Nanobody changes at a loop-rich site on Clunio marinus CLUMA_CG019106

A site made mostly of loops poses a mixed chemical problem: a binder must cover nonpolar side chains without stranding the polar backbone around them. On CLUMA_CG019106, isoform A, from Clunio marinus, the site placed isoleucine, proline and phenylalanine among glycines, arginines and small polar residues. All structures and binding effects described here were computed rather than measured, and may be mistaken.

Target sequence: MKSFIFILFVLLHIFNELEAQNCSRGRIPGIINVCRQTGRRNCVGVSSGNTCVNLNGGPFVSGFTSGNFQCTIHSDRGCRGRSERVTRIGSNRFSITPRSFRCPCV

Starting nanobody: QVQLQESGGGLVQAGGSLRLSCAASERISGNYIVGWFRQGPGKEREFAAAILFIADYKYYADSVKGRFTISRDNDKNTVYLQMNSLKPDDTAVYYCAAVGDFSGGYVTSEKLYDYWGQGTQVTVSS

Predicted complex (target, then binder):
Amino acid sequence: MKSFIFILFVLLHIFNELEAQNCSRGRIPGIINVCRQTGRRNCVGVSSGNTCVNLNGGPFVSGFTSGNFQCTIHSDRGCRGRSERVTRIGSNRFSITPRSFRCPCV
Amino acid sequence: QVQLQESGGGLVQAGGSLRLSCAASERISGNYIVGWFRQGPGKEREFAAAILFIADYKYYADSVKGRFTISRDNDKNTVYLQMNSLKPDDTAVYYCAAVGDFSGGYVTSEKLYDYWGQGTQVTVSS
């Protein structure tokens, strides 16, 4: 009895997290601001949702998200290579030169 | 504060077309979402379409998908709703709405939007 209730509760939490990353049903794709200067200056906003998007117009060296959510930047196109998490607090200087990113739905 | 003004409503025969405009008093850019809602006679207000400016993200209610197209003209600070193949059931007051500072949610939810226009009447005759 208690084990089944715990398992169901854990499954419901997992489903909620997966649903939060889904841009279906009018959910809003996540937005990251990528900046051409350190210290989060000279920025443009880009969006992806649950899919990977390649970055054009770089190089981008700093950035932050447009809300209380997380994006991931990647050193290679197609969200391959090294990665770095980007939050609203952001980074004044990325540890990689991003070539692609993913911002799950919010 | 952003002020929104709808225009382009009117009387049209079933099967016809109209283009609604939503002009904003200030520059709409970046993270802005603009949505169209409608309220028919005796009905609750419902979502029709939305556009996120920063990306090519557009979302339509099932009842208008394939007939309505939302678009924007950044130079004119205006969002459009092209309505084709109009039906009598499309008769409503159409409202545009906007939000520029959001953390997440659904474009279909009225509570997402901070700014609302006064509405424009669309009447589709049989």
């Amino acid at each position: 009895m208690k084990s089944f209730i715990f398992i169901l509760f854990v499954l419901l939490h997992i489903f909620n997290e997966l649903e939060a990353q889904n841009c279906s049903r009018g959910r809003i794709p996540g937005i990251i601001n990528v900046c051409r200067q350190t210290g989060r200056r000279n920025c443009v906003g880009v969006s992806s949702g649950n899919t990977c998007v390649n970055l054009n117009g770089g190089p981008f060296v700093s950035g932050f998200t447009s809300g209380n959510f997380q994006c991931t930047i990647h050193s290679d196109r197609g969200c391959r290579g090294r990665s770095e998490r980007v939050t609203r607090i952001g980074s004044n200087r990325f540890s990689i030169t991003p070539r692609s990113f993913r911002c799950p739905c919010v | 504060q952003v002020q929104l003004q709808e225009s382009g409503g009117g009387l049209v025969q079933a099967g016809g077309s109209l283009r609604l405009s939503c002009a904003a008093s200030e520059r709409i850019s970046g993270n802005y979402i603009v949505g169209w809602f409608r309220q028919g006679p005796g009905k609750e207000r419902e979502f029709a379409a939305a556009i996120l400016f920063i990306a090519d993200y557009k979302y339509y209610a099932d009842s208008v998908k394939g007939r309505f197209t939302i678009s924007r003209d950044n130079d004119k600070n205006t969002v459009y709703l092209q309505m084709n193949s109009l039906k009598p059931d499309d008769t409503a007051v159409y409202y545009c709405a906007a939000v520029g500072d959001f953390s997440g949610g659904y474009v279909t939810s009225e509570k997402l939007y901070d700014y609302w226009g006064q509405g424009t009447q669309v009447t589709v005759s049989s």

Numbering is sequential along each chain, and residues belong to the binder unless assigned to the target. Each candidate was made from the running best, initially the starting nanobody, by changing its binding loops, CDR1 to CDR3.

Candidate 1 changed F to S at position 102 and V to H at position 107, both in CDR3, and predicted affinity fell sharply. F102 had rested against target I28, while V107 had lain on target G26 and shared a backbone hydrogen bond with it. No reliable pose emerged, possibly because both replacements were more polar.

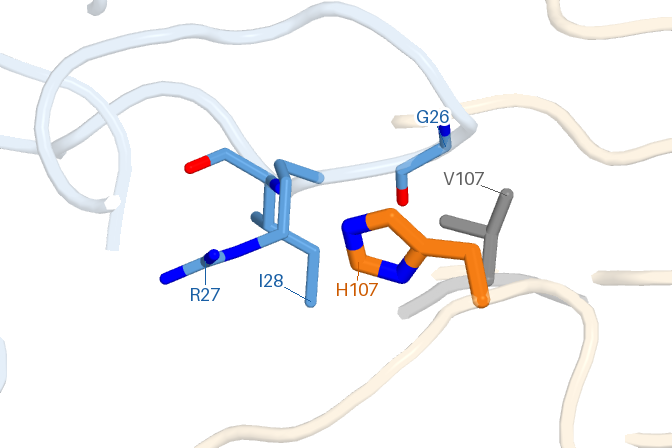
V to H at position 107 is overlaid on the earlier pose near target G26, R27 and I28, with the old side chain gray, the new one orange and target residues blue. Dashes in these pictures mark polar contacts in a single prediction; the discussion ignores those that don't recur across predictions.

Candidate 2, with L to M at position 52 and G to E at position 105, greatly underperformed in silico. L52 in CDR2 had covered target P29 and I31, and G105 in CDR3 had bonded to the backbone of target I28. The complex could not be modelled with confidence; glutamate may have been hard to fit where the backbones met.

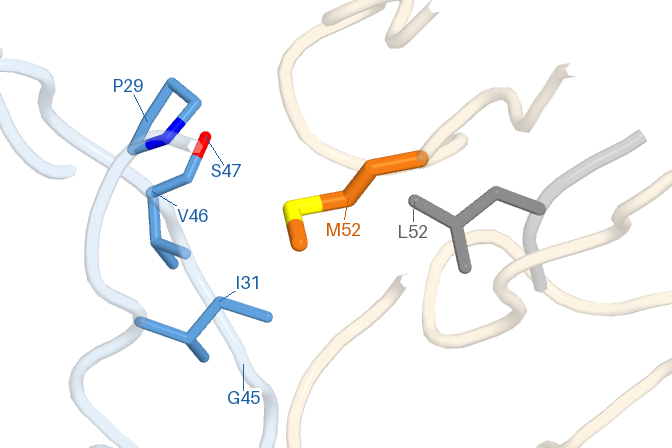
L to M at position 52 is shown with target P29, I31 and G45 to S47.

In candidate 3, A to I at position 55 and D to N at position 56 improved predicted binding. A55 in CDR2 had only grazed target S47, whereas I55 reached target P29, I31 and V46. Position 56 made no lasting contact in either form, so the added nonpolar packing was the likelier cause, although removing a charge could have contributed. This became the running best.

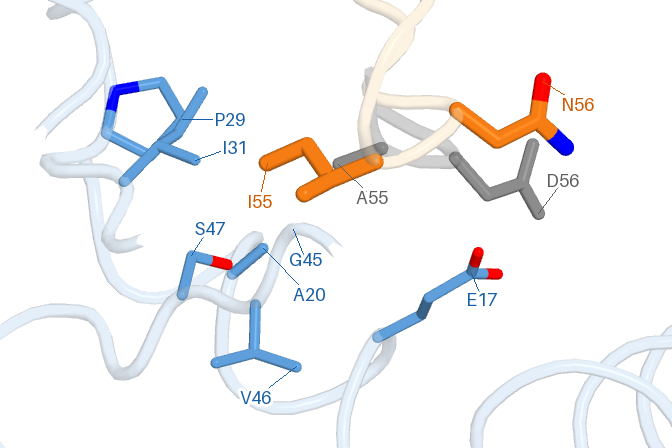
A to I at position 55 and D to N at position 56 are overlaid in the new pose near target P29, I31 and V46.

Candidate 4 changed D to S at position 101 and L to F at position 112, and predicted affinity decreased. In CDR3, the salt bridge from D101 to target R88 gave way to a marginal contact, while F112 met target I28 as leucine had. The backbone bond from G105 to target I28 also disappeared. Losing the charge pair was a plausible cost, but was not tested alone.

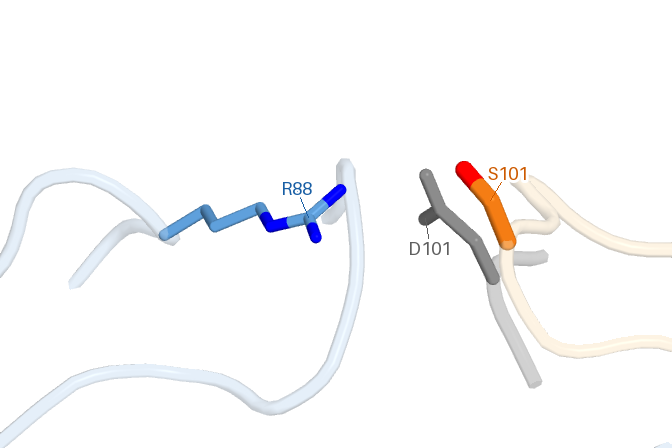
D to S at position 101 is shown beside target R88.

Candidate 5, carrying L to Y at position 52 and G to A at position 104, was predicted to weaken binding. Y52 added target I28 to its contacts with target P29 and I31, and A104 settled against target V106. However, N31 lost its packing with target S66 and D101 its salt bridge, suggesting that the extra bulk disturbed the fit elsewhere.

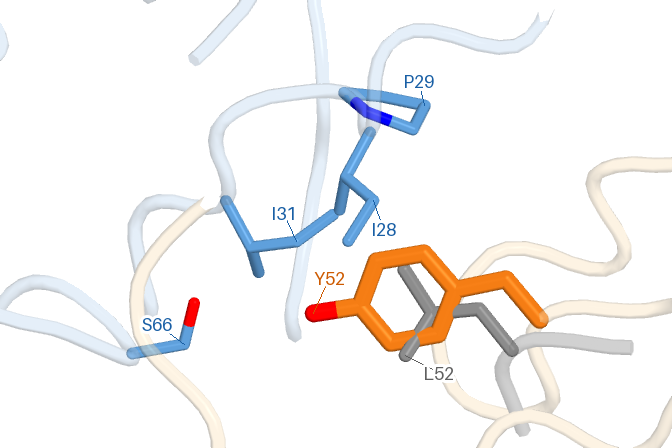
L to Y at position 52 is shown with target I28, P29, I31 and S66.

For candidate 6, S to R at position 103 and Y to G at position 106 greatly reduced predicted binding. Y106 had stretched along target R25, G26 and R27, while S103 had only skimmed the surface. No dependable pose was found. Removing the ring probably sacrificed that packing, and another positive charge may have been unwelcome among the target's arginines.

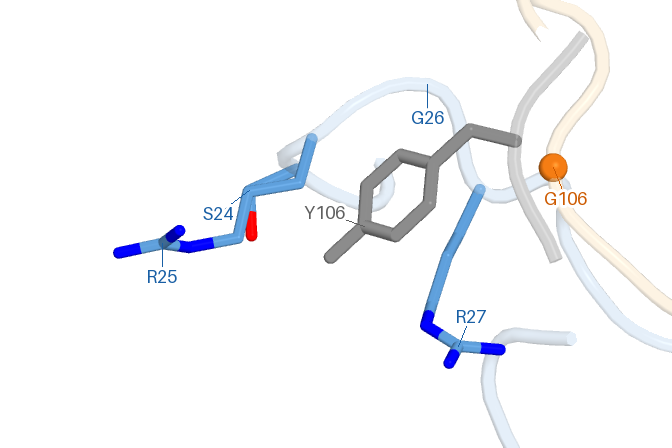
Y to G at position 106 is shown along target S24 to R27.

Candidate 7 combined L to F at position 52, I to A at position 54, Y to M at position 57 and S to D at position 103; predicted affinity fell steeply. L52, I54 and Y57 had together covered target P29, I31 and G45, with Y57 also bonding to the backbone of target R27. The new pose was uncertain, perhaps because so much of CDR2 was reshaped at once.

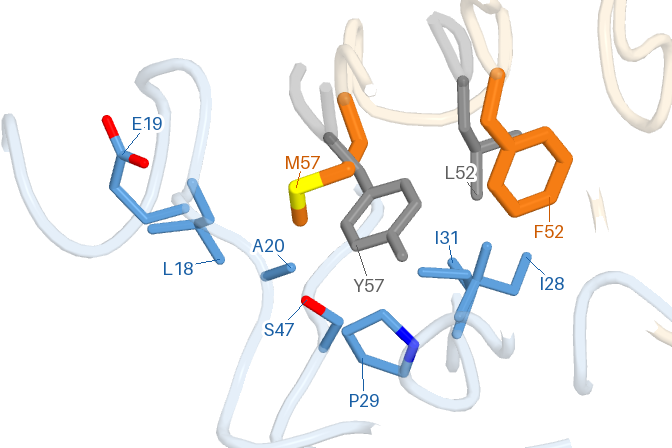
Y to M at position 57 and L to F at position 52 are shown near target I28, P29 and I31.

Candidate 8 changed Y to F at position 57, D to T at position 101, G to L at position 105 and V to A at position 107, and it underperformed in silico. F57 stayed on target P29 but lacked the hydroxyl to bond with target R27, and T101 offered target R88 a hydrogen bond in place of a salt bridge. L105 lost the backbone bond to target I28, while A107 kept its bond to target G26 without the packing. These losses may have added up.

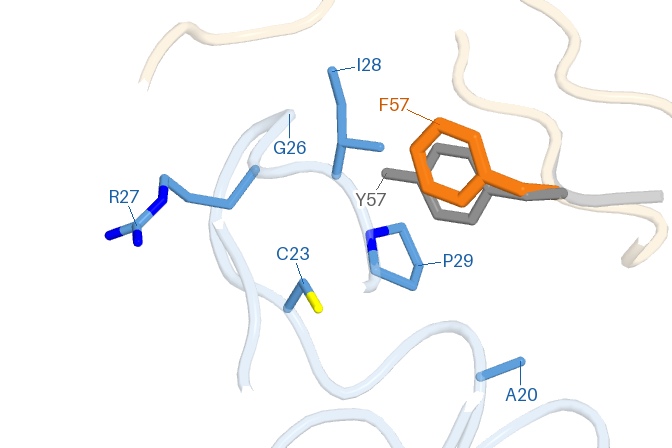
Y to F at position 57 is shown beside target G26 to P29.

With I to G at position 55 and G to N at position 105, candidate 9 showed a large decrease in predicted affinity. Glycine gave up the contacts with target P29, I31 and V46, and N105 no longer bonded to target I28. The binder shifted, and Y59 and Y106 lost their packing with target R25, consistent with two anchors loosening together.

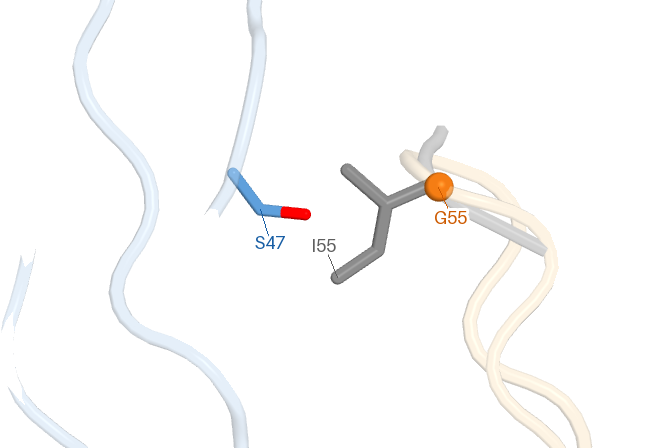
I to G at position 55 is overlaid in the new pose beside target S47.

Candidate 10 changed I to N at position 54, Y to N at position 57, F to W at position 102 and Y to F at position 106, and predicted binding was much reduced. N54 gained hydrogen bonds to target N33 and S66, and W102 reached target F69. However, N57 lost the bond to target R27 and most contact with target P29, while F106 left target R25. The gains apparently did not repay the lost contacts, which included L52 with target I31.

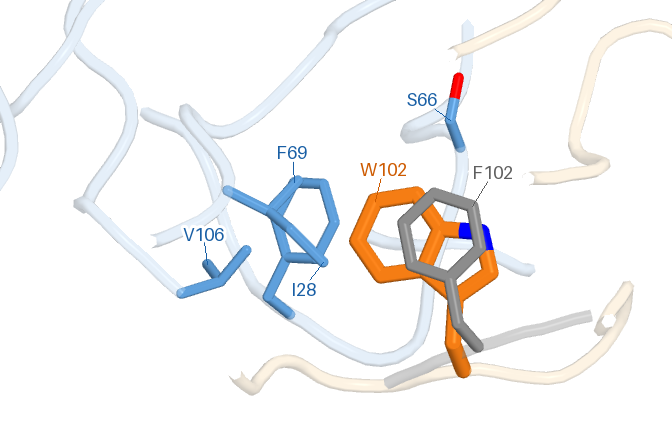
F to W at position 102 is shown among target I28, S66, F69 and V106.

In candidate 11, I to T at position 54 and G to M at position 105 were predicted to weaken binding greatly. T54 still met target I31 and G45, and M105 kept the backbone bond to target I28 while reaching target V106. The contacts did not explain the result, though a hydroxyl against a nonpolar patch, or the loss of glycine's flexibility, could have been costly.

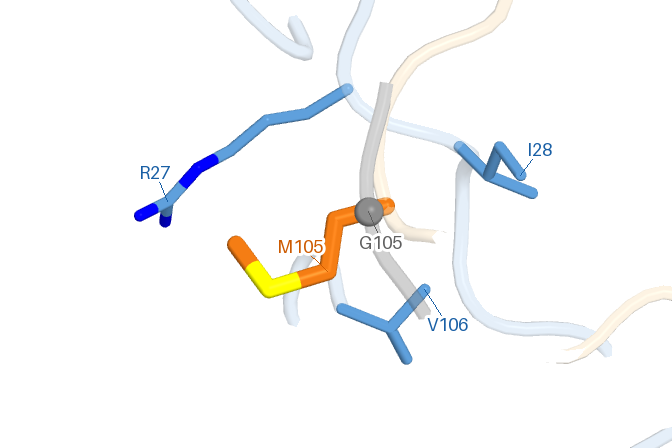
G to M at position 105 is shown with target R27, I28 and V106.

Candidate 12 carried N to D at position 31, I to F at position 55, Y to D at position 57 and Y to I at position 59, and it underperformed by a wide margin in silico. N31 in CDR1 had hydrogen-bonded to target S66, I55 had covered a nonpolar patch, and the tyrosines had lined target R25 to R27 and P29. Without a trustworthy pose, the cause remained unresolved.

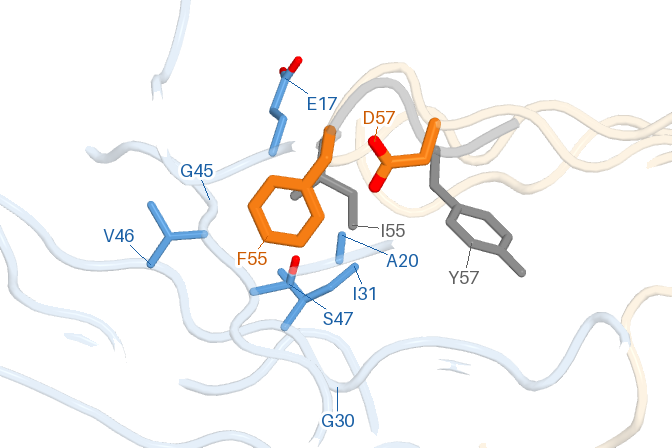
I to F at position 55 and Y to D at position 57 are overlaid on the earlier pose near target I31, V46 and S47.

Candidate 13 changed Y to I at position 59, F to M at position 102, S to K at position 103 and V to W at position 107; predicted affinity decreased sharply. The binder could not be placed reliably. It had given up aromatic rings against target R25, G26 and I28 and gained a positive charge, any of which might have mattered.

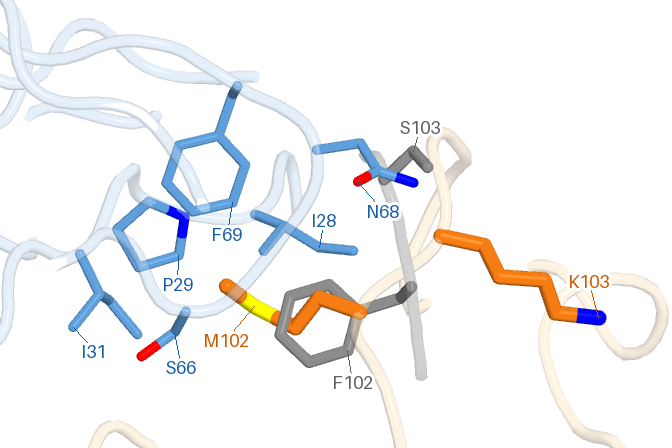
F to M at position 102 and S to K at position 103 are overlaid on the earlier pose near target I28, N68 and F69.

Candidate 14 changed N to F at position 31 and I to V at position 54, and predicted affinity rose over that of candidate 3. F31 lost the hydrogen bonds to target S66 and found no stable partner, while V54 kept target I31 but left target G45. Neighbouring Y32, however, now packed against target I31 and bonded to the backbone of target P29 and I31. This rearrangement may have outweighed the losses, including the bond from G105 to target I28. Both changes entered the running best.

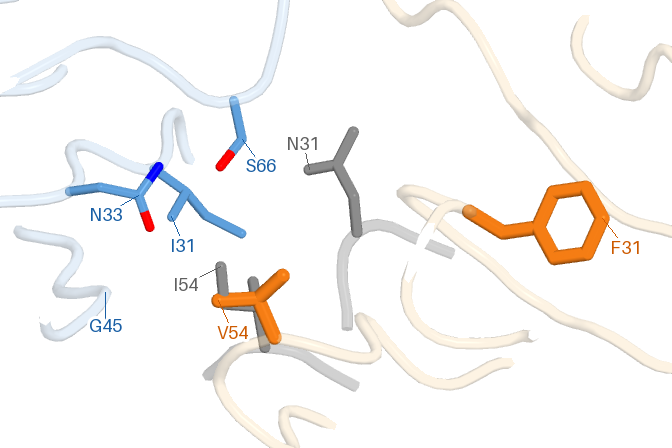
I to V at position 54 and N to F at position 31 are shown with target I31, N33, G45 and S66.

Candidate 15 combined I to S at position 33, Y to W at position 59, F to I at position 102 and G to T at position 104, which greatly reduced predicted binding. S33 lost contact with target I28. I102 kept target I28 and a backbone bond to target N68, but missed target F69 and V106, which the ring had reached. Y32 also lost contacts. New ones from W59 and T104 apparently did not compensate.

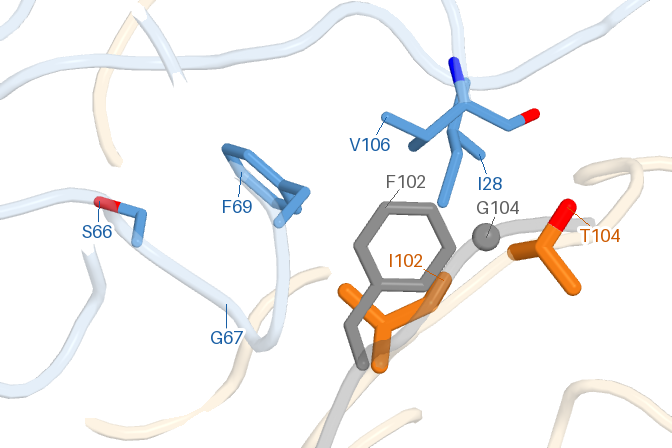
F to I at position 102 and G to T at position 104 are shown near target I28, F69 and V106.

Candidate 16 changed F to L at position 53, V to I at position 54, Y to R at position 57 and V to F at position 107, and it outperformed the running best in silico. Position 53 still made no steady contact, I54 stayed on target I31, and R57 lost the tyrosine's hydrogen bond to target N22. F107 retained the backbone bond to target G26 and the packing with target G26 and I28. Larger nonpolar side chains may have fitted more closely, but the contacts offered no clear explanation. All four changes were kept.

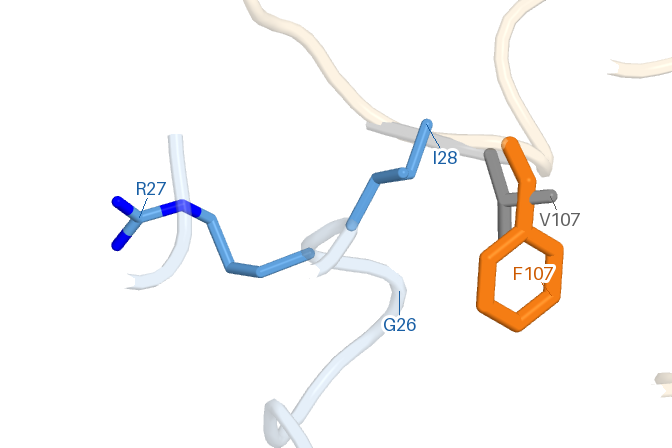
V to F at position 107 is shown beside target G26, R27 and I28.

Candidate 16 was the best overall, with a confidently modelled interface and predicted binding greatly improved over the start. It differed from the start in carrying F31, L53, I55, N56, R57 and F107.

Final nanobody: QVQLQESGGGLVQAGGSLRLSCAASERISGFYIVGWFRQGPGKEREFAAAILLIINRKYYADSVKGRFTISRDNDKNTVYLQMNSLKPDDTAVYYCAAVGDFSGGYFTSEKLYDYWGQGTQVTVSS

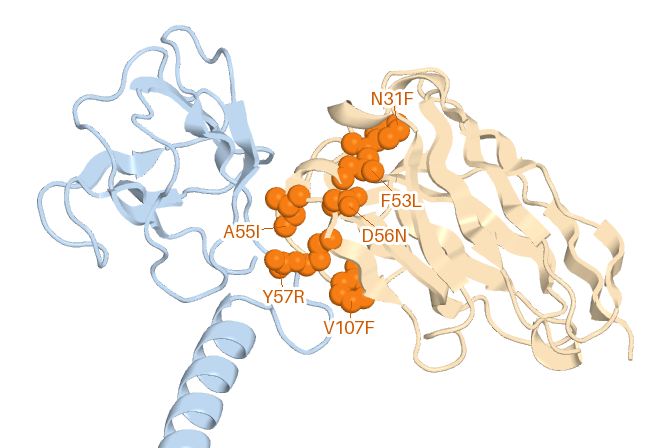
The final complex is shown with the target pale blue, the binder pale orange and side chains that differ from the start as orange spheres.

The predictions favored nonpolar cover over target I28, P29 and I31, edged with backbone hydrogen bonds. In CDR2 this meant aliphatic side chains: leucine at 52, isoleucine or valine at 54, and isoleucine at 55. Aromatic rings carried much of the rest, with Y32 on target I31 and S66, F102 between target I28 and F69, Y106 along target R25 to R27, and F107 over target G26 and I28. An acidic residue at 101 paired with target R88, while small S103 and G105 bonded to target N68 and V106, respectively.

The predictions disfavored candidates that replaced L52, D101, F102, G105 or Y106, made position 54 polar, or put a charge at 103. Because every candidate combined changes, each of these preferences remained an inference.